# Tracing changes in a minibinder against aspartate-ammonia lyase

The target was a bacterial aspartate-ammonia lyase.

Target sequence: MGTTGEYYVCAELCKRGYLALLTPKNNPLFDVVATSIDGSRSVSIQVKTRSIQNAQGWKLGTDISKGFAPSGLFVVLVNLKENGLPEFYIYEYRVLSERVSQVYEEFINKPKRDGTPRKEVGFRWFDEVSFNENDHSRKNNWHPIIQVLERA

Starting binder: NREELRLAVDYYASALLESGIEQGEDVAVEVYRRVGLDMSPFLRSALRAAPDQRRARRVLRRYLREQ

The predicted pose of the binder on its target:
């Protein structure tokens, strides 16, 4: 399941003129490397894939909330479709980290229906129901990655 | 599932071949080897459509020989 989204991300970047490859399985930091054709520029990409059956959206680890990543690290959220190509949402890692933290704070600070506090959980969810206008505008918008790969 | 993976791999292979990226044919062959899928009639059809048919044929023959 996770690898499926990675190949779709690689394909979209190749269609745009960049070489994109999966990293070895033992790379804990990112899933895809994309380079300009001359090799002078590169980006590292984490891919998070949501299947059609997953009503919960993208399930992320708490690591998304923890720290800063290199400026060349991106996250692509992949929404697989039964008929047609996936949808992609492209984020700089820091931007997604901030959004996910905001969504989690709103969730954890609302009491349950019986008035009791919510408990900390070991993962973060991010779903289209939480999207603001900026999140929607990222749909299939590869510009943040292309900008890095084209920078002189 | 494996059918979803095949569709993604076929799409990536097609994108590599259509892009004209110099190493694209070699990468496409290696992707199928890495995931343990047979090169599909779809990929064979995409190689036939590639701008350089001699090169596309050479890549396909190498892949089939190494199976």
């Amino acid at each position: 399941m996770g690898t499926t989204g990675e190949y779709y991300v690689c394909a979209e970047l190749c269609k745009r003129g960049y070489l994109a490859l999966l990293t070895p399985k033992n790379n804990p930091l990112f899933d895809v490397v994309a380079t300009s054709i001359d090799g002078s520029r590169s980006v590292s990409i984490q891919v998070k894939t949501r299947s059609i059956q997953n009503a919960q959206g993208w399930k992320l680890g708490t690591d998304i909330s923890k720290g800063f990543a290199p400026s060349g690290l991106f996250v692509v959220l992949v929404n697989l479709k039964e008929n047609g190509l996936p949808e992609f949402y492209i984020y700089e890692y820091r931007v997604l980290s901030e959004r996910v933290s905001q969504v989690y704070e709103e969730f954890i600070n609302k009491p349950k229906r019986d008035g009791t506090p919510r408990k900390e959980v070991g993962f973060r969810w991010f779903d289209e129901v939480s999207f603001n206008e900026n999140d929607h505008s990222r749909k299939n918008n590869w510009h943040p990655i292309i900008q890095v790969l084209e920078r002189a | 599932n494996r059918e979803e993976l095949r569709l993604a791999v076929d799409y990536y292979a097609s994108a590599l071949l259509e892009s004209g990226i110099e190493q694209g044919e070699d990468v496409a062959v290696e992707v199928y080897r890495r995931v343990g899928l047979d090169m599909s009639p779809f990929l064979r059809s995409a190689l036939r459509a590639a701008p350089d048919q001699r090169r596309a044929r050479r890549v396909l023959r190498r892949y089939l020989r190494e199976q």

All structures and outcomes here were computed predictions, and none was checked by experiment.

## 1. A8V, L16N and Q23R

Together, these binder changes were predicted to be severely damaging, and the variant could not be placed reliably. In the binder's first helix, A8 had rested against target T4 and Y8, and L16 against target C14. Valine may have crowded the former site while asparagine made the latter too polar. Binder Q23 had no consistent partner. The starting binder remained the working design.

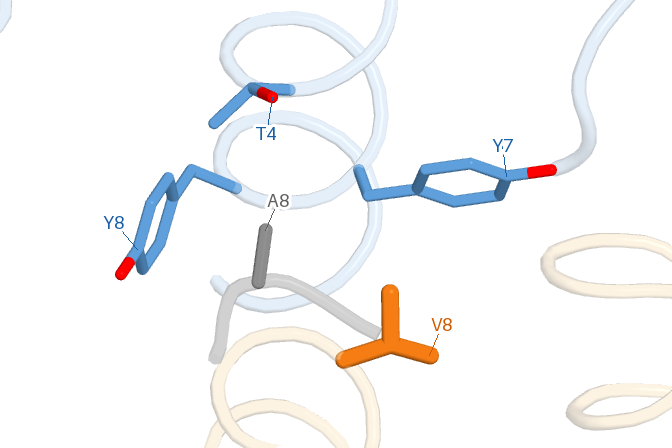
A8V overlaid on the earlier pose, with the old side chain gray, the new one orange and target T4, Y7 and Y8 blue. Dashes in these pictures mark polar contacts in a single prediction; the text counts only contacts that most of the models share.

## 2. Y11Q, L16F and S19I

By the model, this variant was far less likely to bind, and its position was uncertain. Binder Y11 had lain against target Y8, A11 and L85 while hydrogen bonding to E12 and K15. Glutamine can form hydrogen bonds but lacks the broad ring, a plausible loss that could not be separated from the added bulk near target C14.

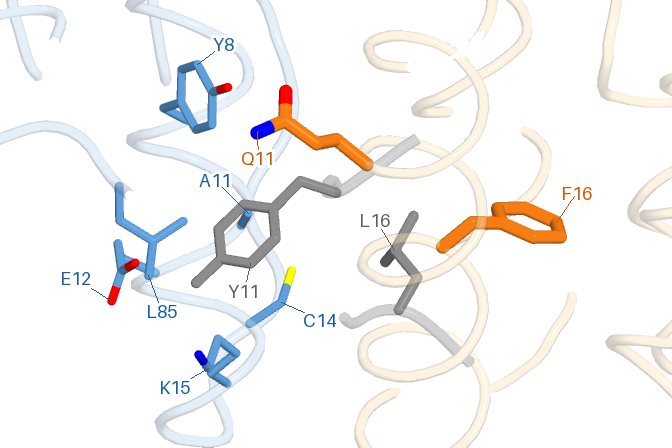
Y11Q and L16F overlaid on the earlier pose, near target Y8, E12, C14 and K15.

## 3. L7F, V31F and R34M

These changes were predicted to impair binding. In the binder's second helix, R34 had contacted target L22 and hydrogen bonded to the T23 backbone; methionine, whose side chain donates no hydrogen bond, kept neither interaction. Binder F7 and F31 met target Y8 and Y7 respectively, but contacts with target C14 and L19 disappeared, perhaps because the new rings shifted the binder.

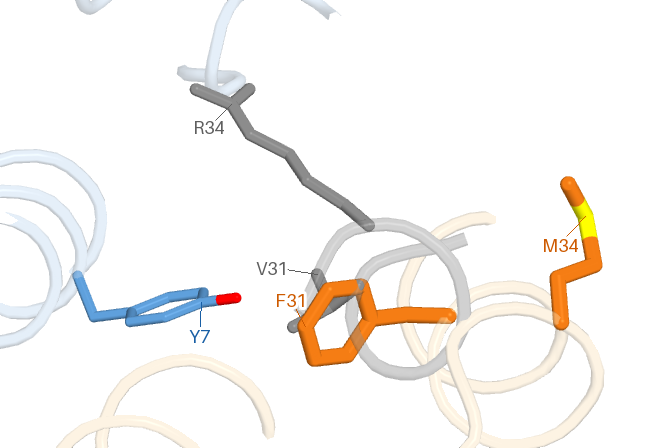
R34M and V31F with target Y7, the old binder overlaid on the new pose.

## 4. E4Y, L5V and Y12L

The combination was predicted to be highly damaging, leaving no dependable binding arrangement. Binder Y12 had touched target Y7, C10, A11 and C14 and hydrogen bonded to the A20 backbone, a bond that leucine's side chain cannot make. Shortening binder L5 beside target T3 and Y7 may also have contributed.

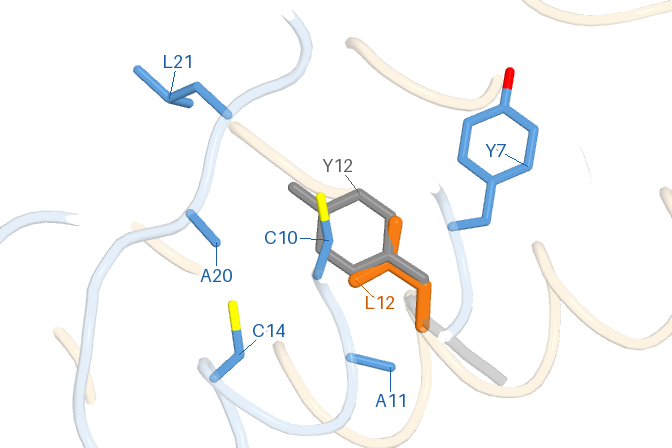
Y12L among target Y7, C10, A11, C14 and A20.

## 5. L5W, Y11A and L16K

Binding was predicted to be greatly impaired, and the model settled on no clear placement. Alanine removed the ring and hydroxyl of binder Y11, lysine put a charge where leucine had met target C14, and tryptophan added bulk near target T3 and Y7. Any of these could have been responsible.

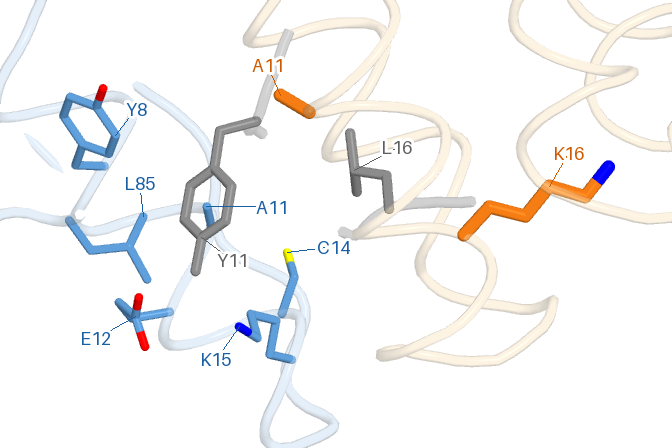
Y11A and L16K overlaid on the earlier pose, near target Y8, E12, C14 and K15.

## 6. E4I, Y12K and A15P

The model rated this variant much less likely to bind and could not position it with confidence. Lysine replaced the aromatic ring of binder Y12, while proline probably disturbed the first helix where binder A15 had sat against target A11 and K15.

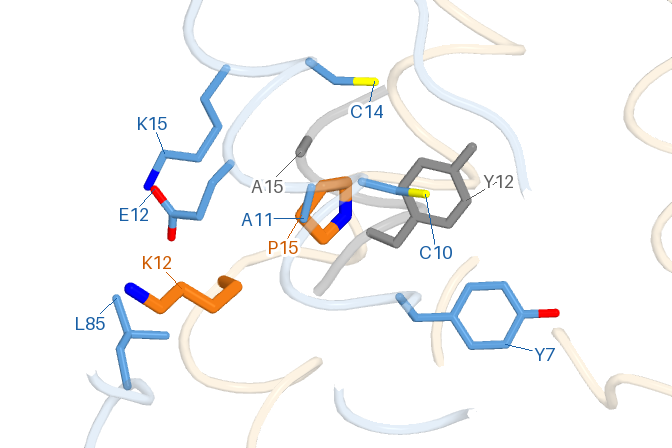
Y12K and A15P overlaid on the earlier pose, near target Y7, A11, C14 and K15.

## 7. S19T

This single change was predicted to be advantageous and entered the working design. Threonine added a methyl group in the first helix but, like serine, only grazed target C14. Binder Y12 and I21 lost contact with that cysteine, and binder Y11 lost its hydrogen bond to target K15, so the contacts did not explain the gain.

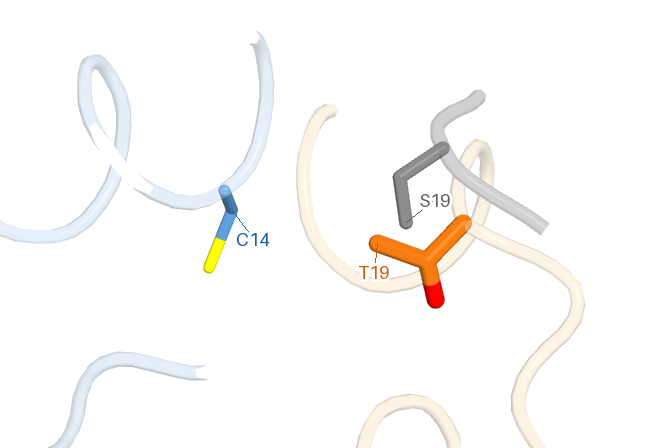
S19T beside target C14.

## 8. I21V, D26E and L37F

The three changes were predicted to improve binding, and all were carried forward. In a binder loop, the smaller V21 preserved the nonpolar contact with target I37. Binder positions 26 and 37 had no lasting target contact before or after, while binder L5 gained one with target T4. No single change could be credited.

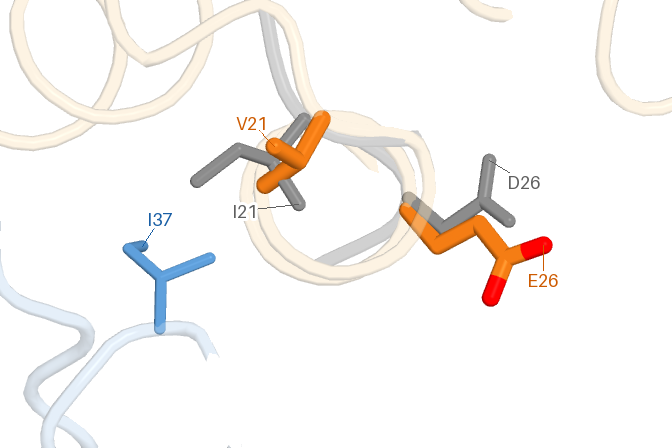
I21V and D26E with target I37.

## 9. L7P

Proline here was predicted to be tolerated, with essentially no effect, and the working design kept leucine. Both side chains only brushed target Y8. Proline usually strains a helix, but a peripheral position fairly near the helix's start may have limited the cost.

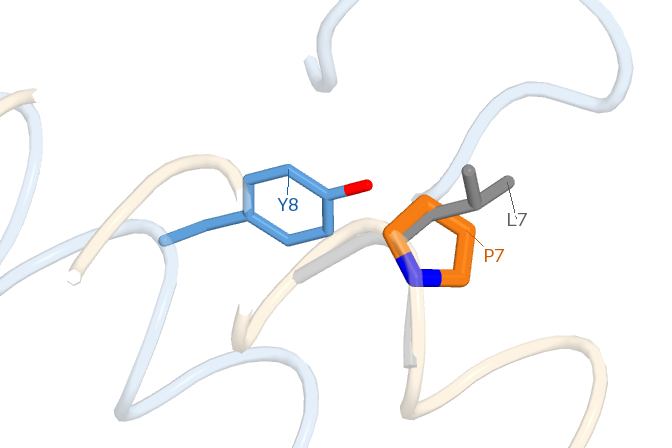
L7P beside target Y8.

## 10. A8L

This change alone made the binder far less likely to bind, by the model, and no trustworthy arrangement emerged. Alanine's methyl group had fitted against target T4 and Y8. Leucine probably needed more room than this close approach allowed, consistent with the earlier variant containing A8V.

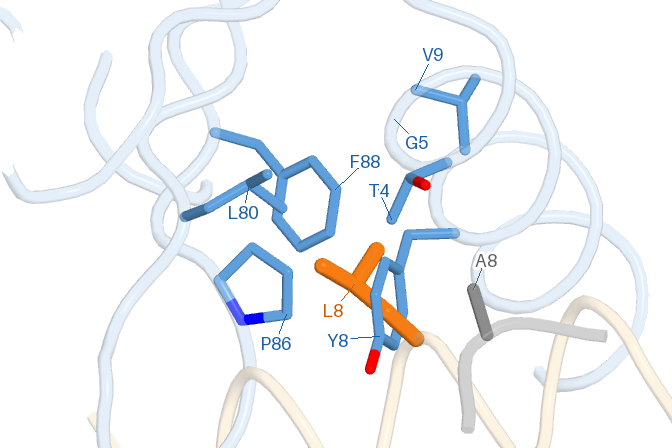
A8L overlaid on the earlier pose, near target T4, G5, Y8 and L80.

## 11. S14A, G24A and Q53N

By the model, this variant was more likely to bind, and it became the working design. None of the new residues held a steady target contact, although binder G24 had skimmed target L19. Elsewhere, contacts seen in the starting design returned: binder R34 with target L22 and the T23 backbone, and binder V35 with target Y7. Alanine favors helices more than serine or glycine does, so firmer helices were one possible explanation, though no change was tested alone.

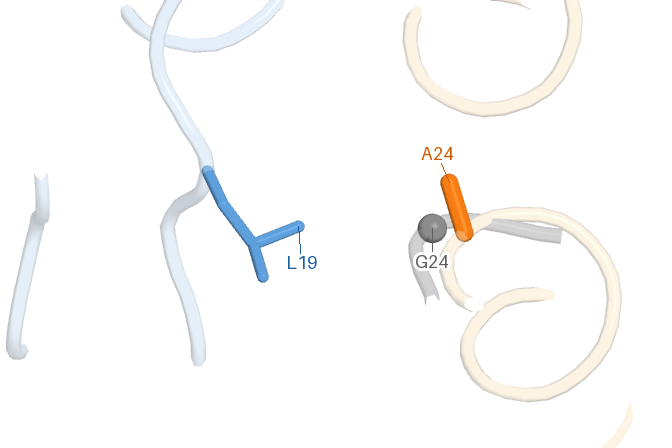
G24A near target L19.

## 12. V9I

Predicted binding was about unchanged, so valine stayed. The larger isoleucine still met target Y7 from the first helix. Binder R34 lost its hydrogen bond to target T23, and binder V35 its contact with target Y7, without an evident net cost.

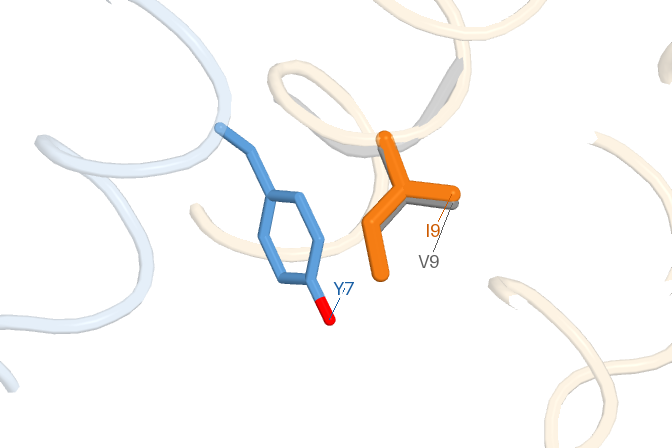
V9I beside target Y7.

## 13. E4M, L7Q and V31F

This set was predicted to be damaging. Binder M4 settled against target M1, I52 and L80, where glutamate had made only glancing contacts, and binder Q7 stayed marginal. Binder V21 gained target L19, but binder L16 lost target C14. Both variants containing V31F fared worse and lost contact with that cysteine, hinting that a ring against target Y7 displaced the binder, although V31F was never isolated.

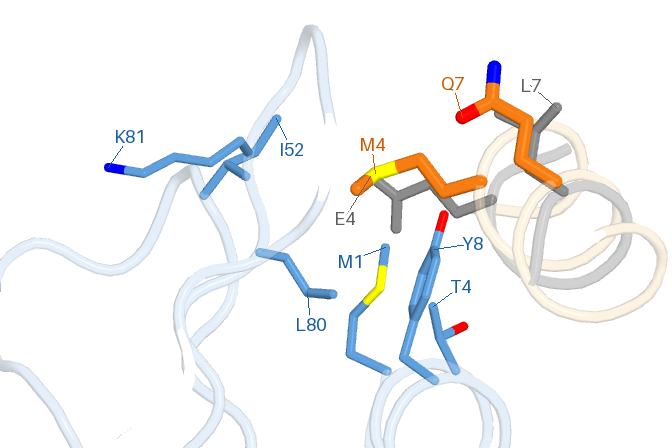
E4M and L7Q near target M1, Y8, I52 and L80.

## 14. E4D, L5G and A8E

These changes were predicted to impair binding severely. Glycine gave up the contacts of binder L5 with target T3, T4 and Y7, and may have loosened the helix. Binder E8 hydrogen bonded to target T4 and touched Y7 and Y8, but fitting a larger, charged group there probably cost more than the bond returned.

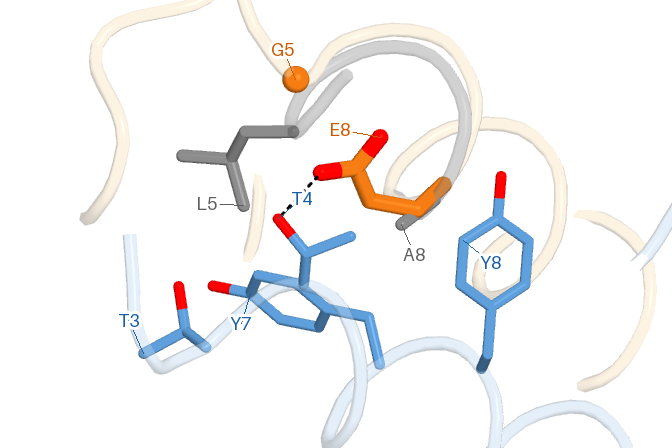
A8E and L5G with target T3, T4, Y7 and Y8.

## 15. A15D

With aspartate here, the design was less likely to bind, by the model. Binder D15 kept the contact with target A11 and formed a salt bridge with K15. Binder Y11 and Y12 also regained contacts, while L16 lost target C14. Aspartate's low helix preference and the cost of shedding its water may have outweighed the gains.

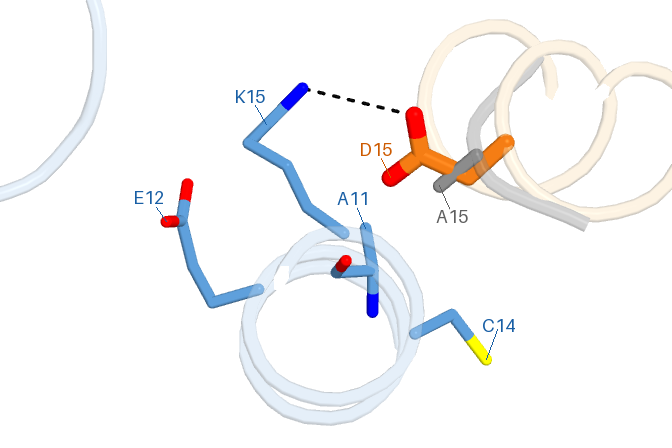
A15D among target A11, E12, C14 and K15.

## 16. R34Y

Tyrosine was predicted to be tolerated, with no clear benefit, and arginine was retained. The new ring only lightly touched target Y7 and K25, giving up L22 and the bond to the T23 backbone. Those interactions therefore appeared dispensable, which cautioned against blaming variant 3 on R34M alone.

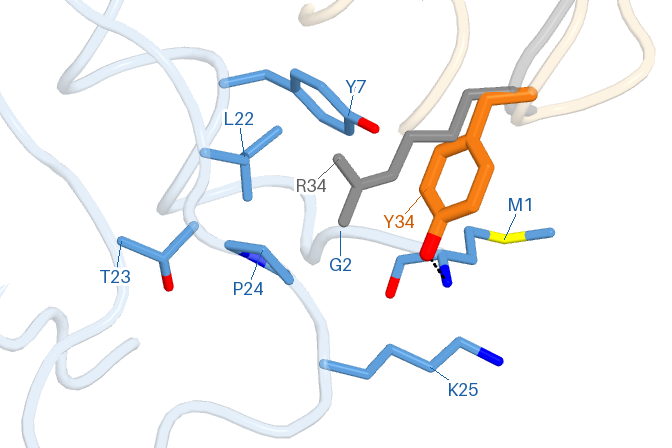
R34Y near target Y7, L22, T23 and K25.

## The final design and what the target wants

The best design came from variant 11 and carried S14A, S19T, I21V, G24A, D26E, L37F and Q53N. By the model, it was far more likely to bind than the starting binder, and its interface was predicted with confidence.

Final binder: NREELRLAVDYYAAALLETGVEQAEEVAVEVYRRVGFDMSPFLRSALRAAPDNRRARRVLRRYLREQ

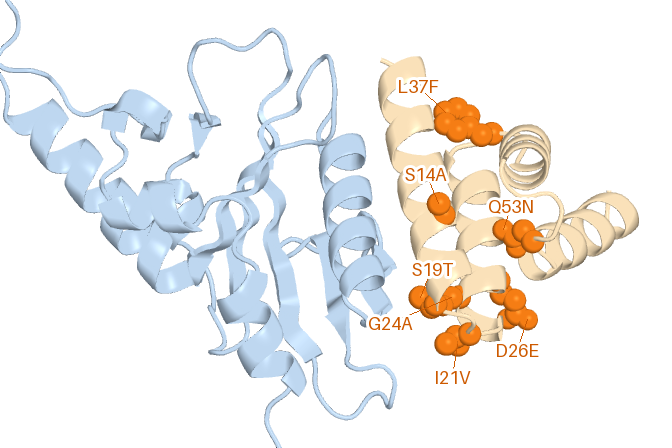
The final complex, with the target pale blue, the binder pale orange and side chains that differ from the start as orange spheres.

The predictions favored keeping the binding face of the first helix. Binder Y11 and Y12 supplied rings to cover the target helix and hydrogen bonds to target E12 and the A20 backbone, although they were only ever replaced alongside other changes. Small alanines suited binder positions 8 and 15. Aliphatic side chains completed the face, with binder L5, V9, V31 and V35 around target Y7, binder L16 at target C14 and binder V27 at target L21. Binder position 9 also accepted isoleucine, and position 34 either arginine or tyrosine.

The predictions argued most directly against bulk at binder position 8 and aspartate at 15, and more tentatively against losing either tyrosine, shrinking L5, making position 16 polar or placing a ring at 31. The predicted gains came from changes at the edge of the interface or away from it, and added contacts alone were a poor guide to improvement.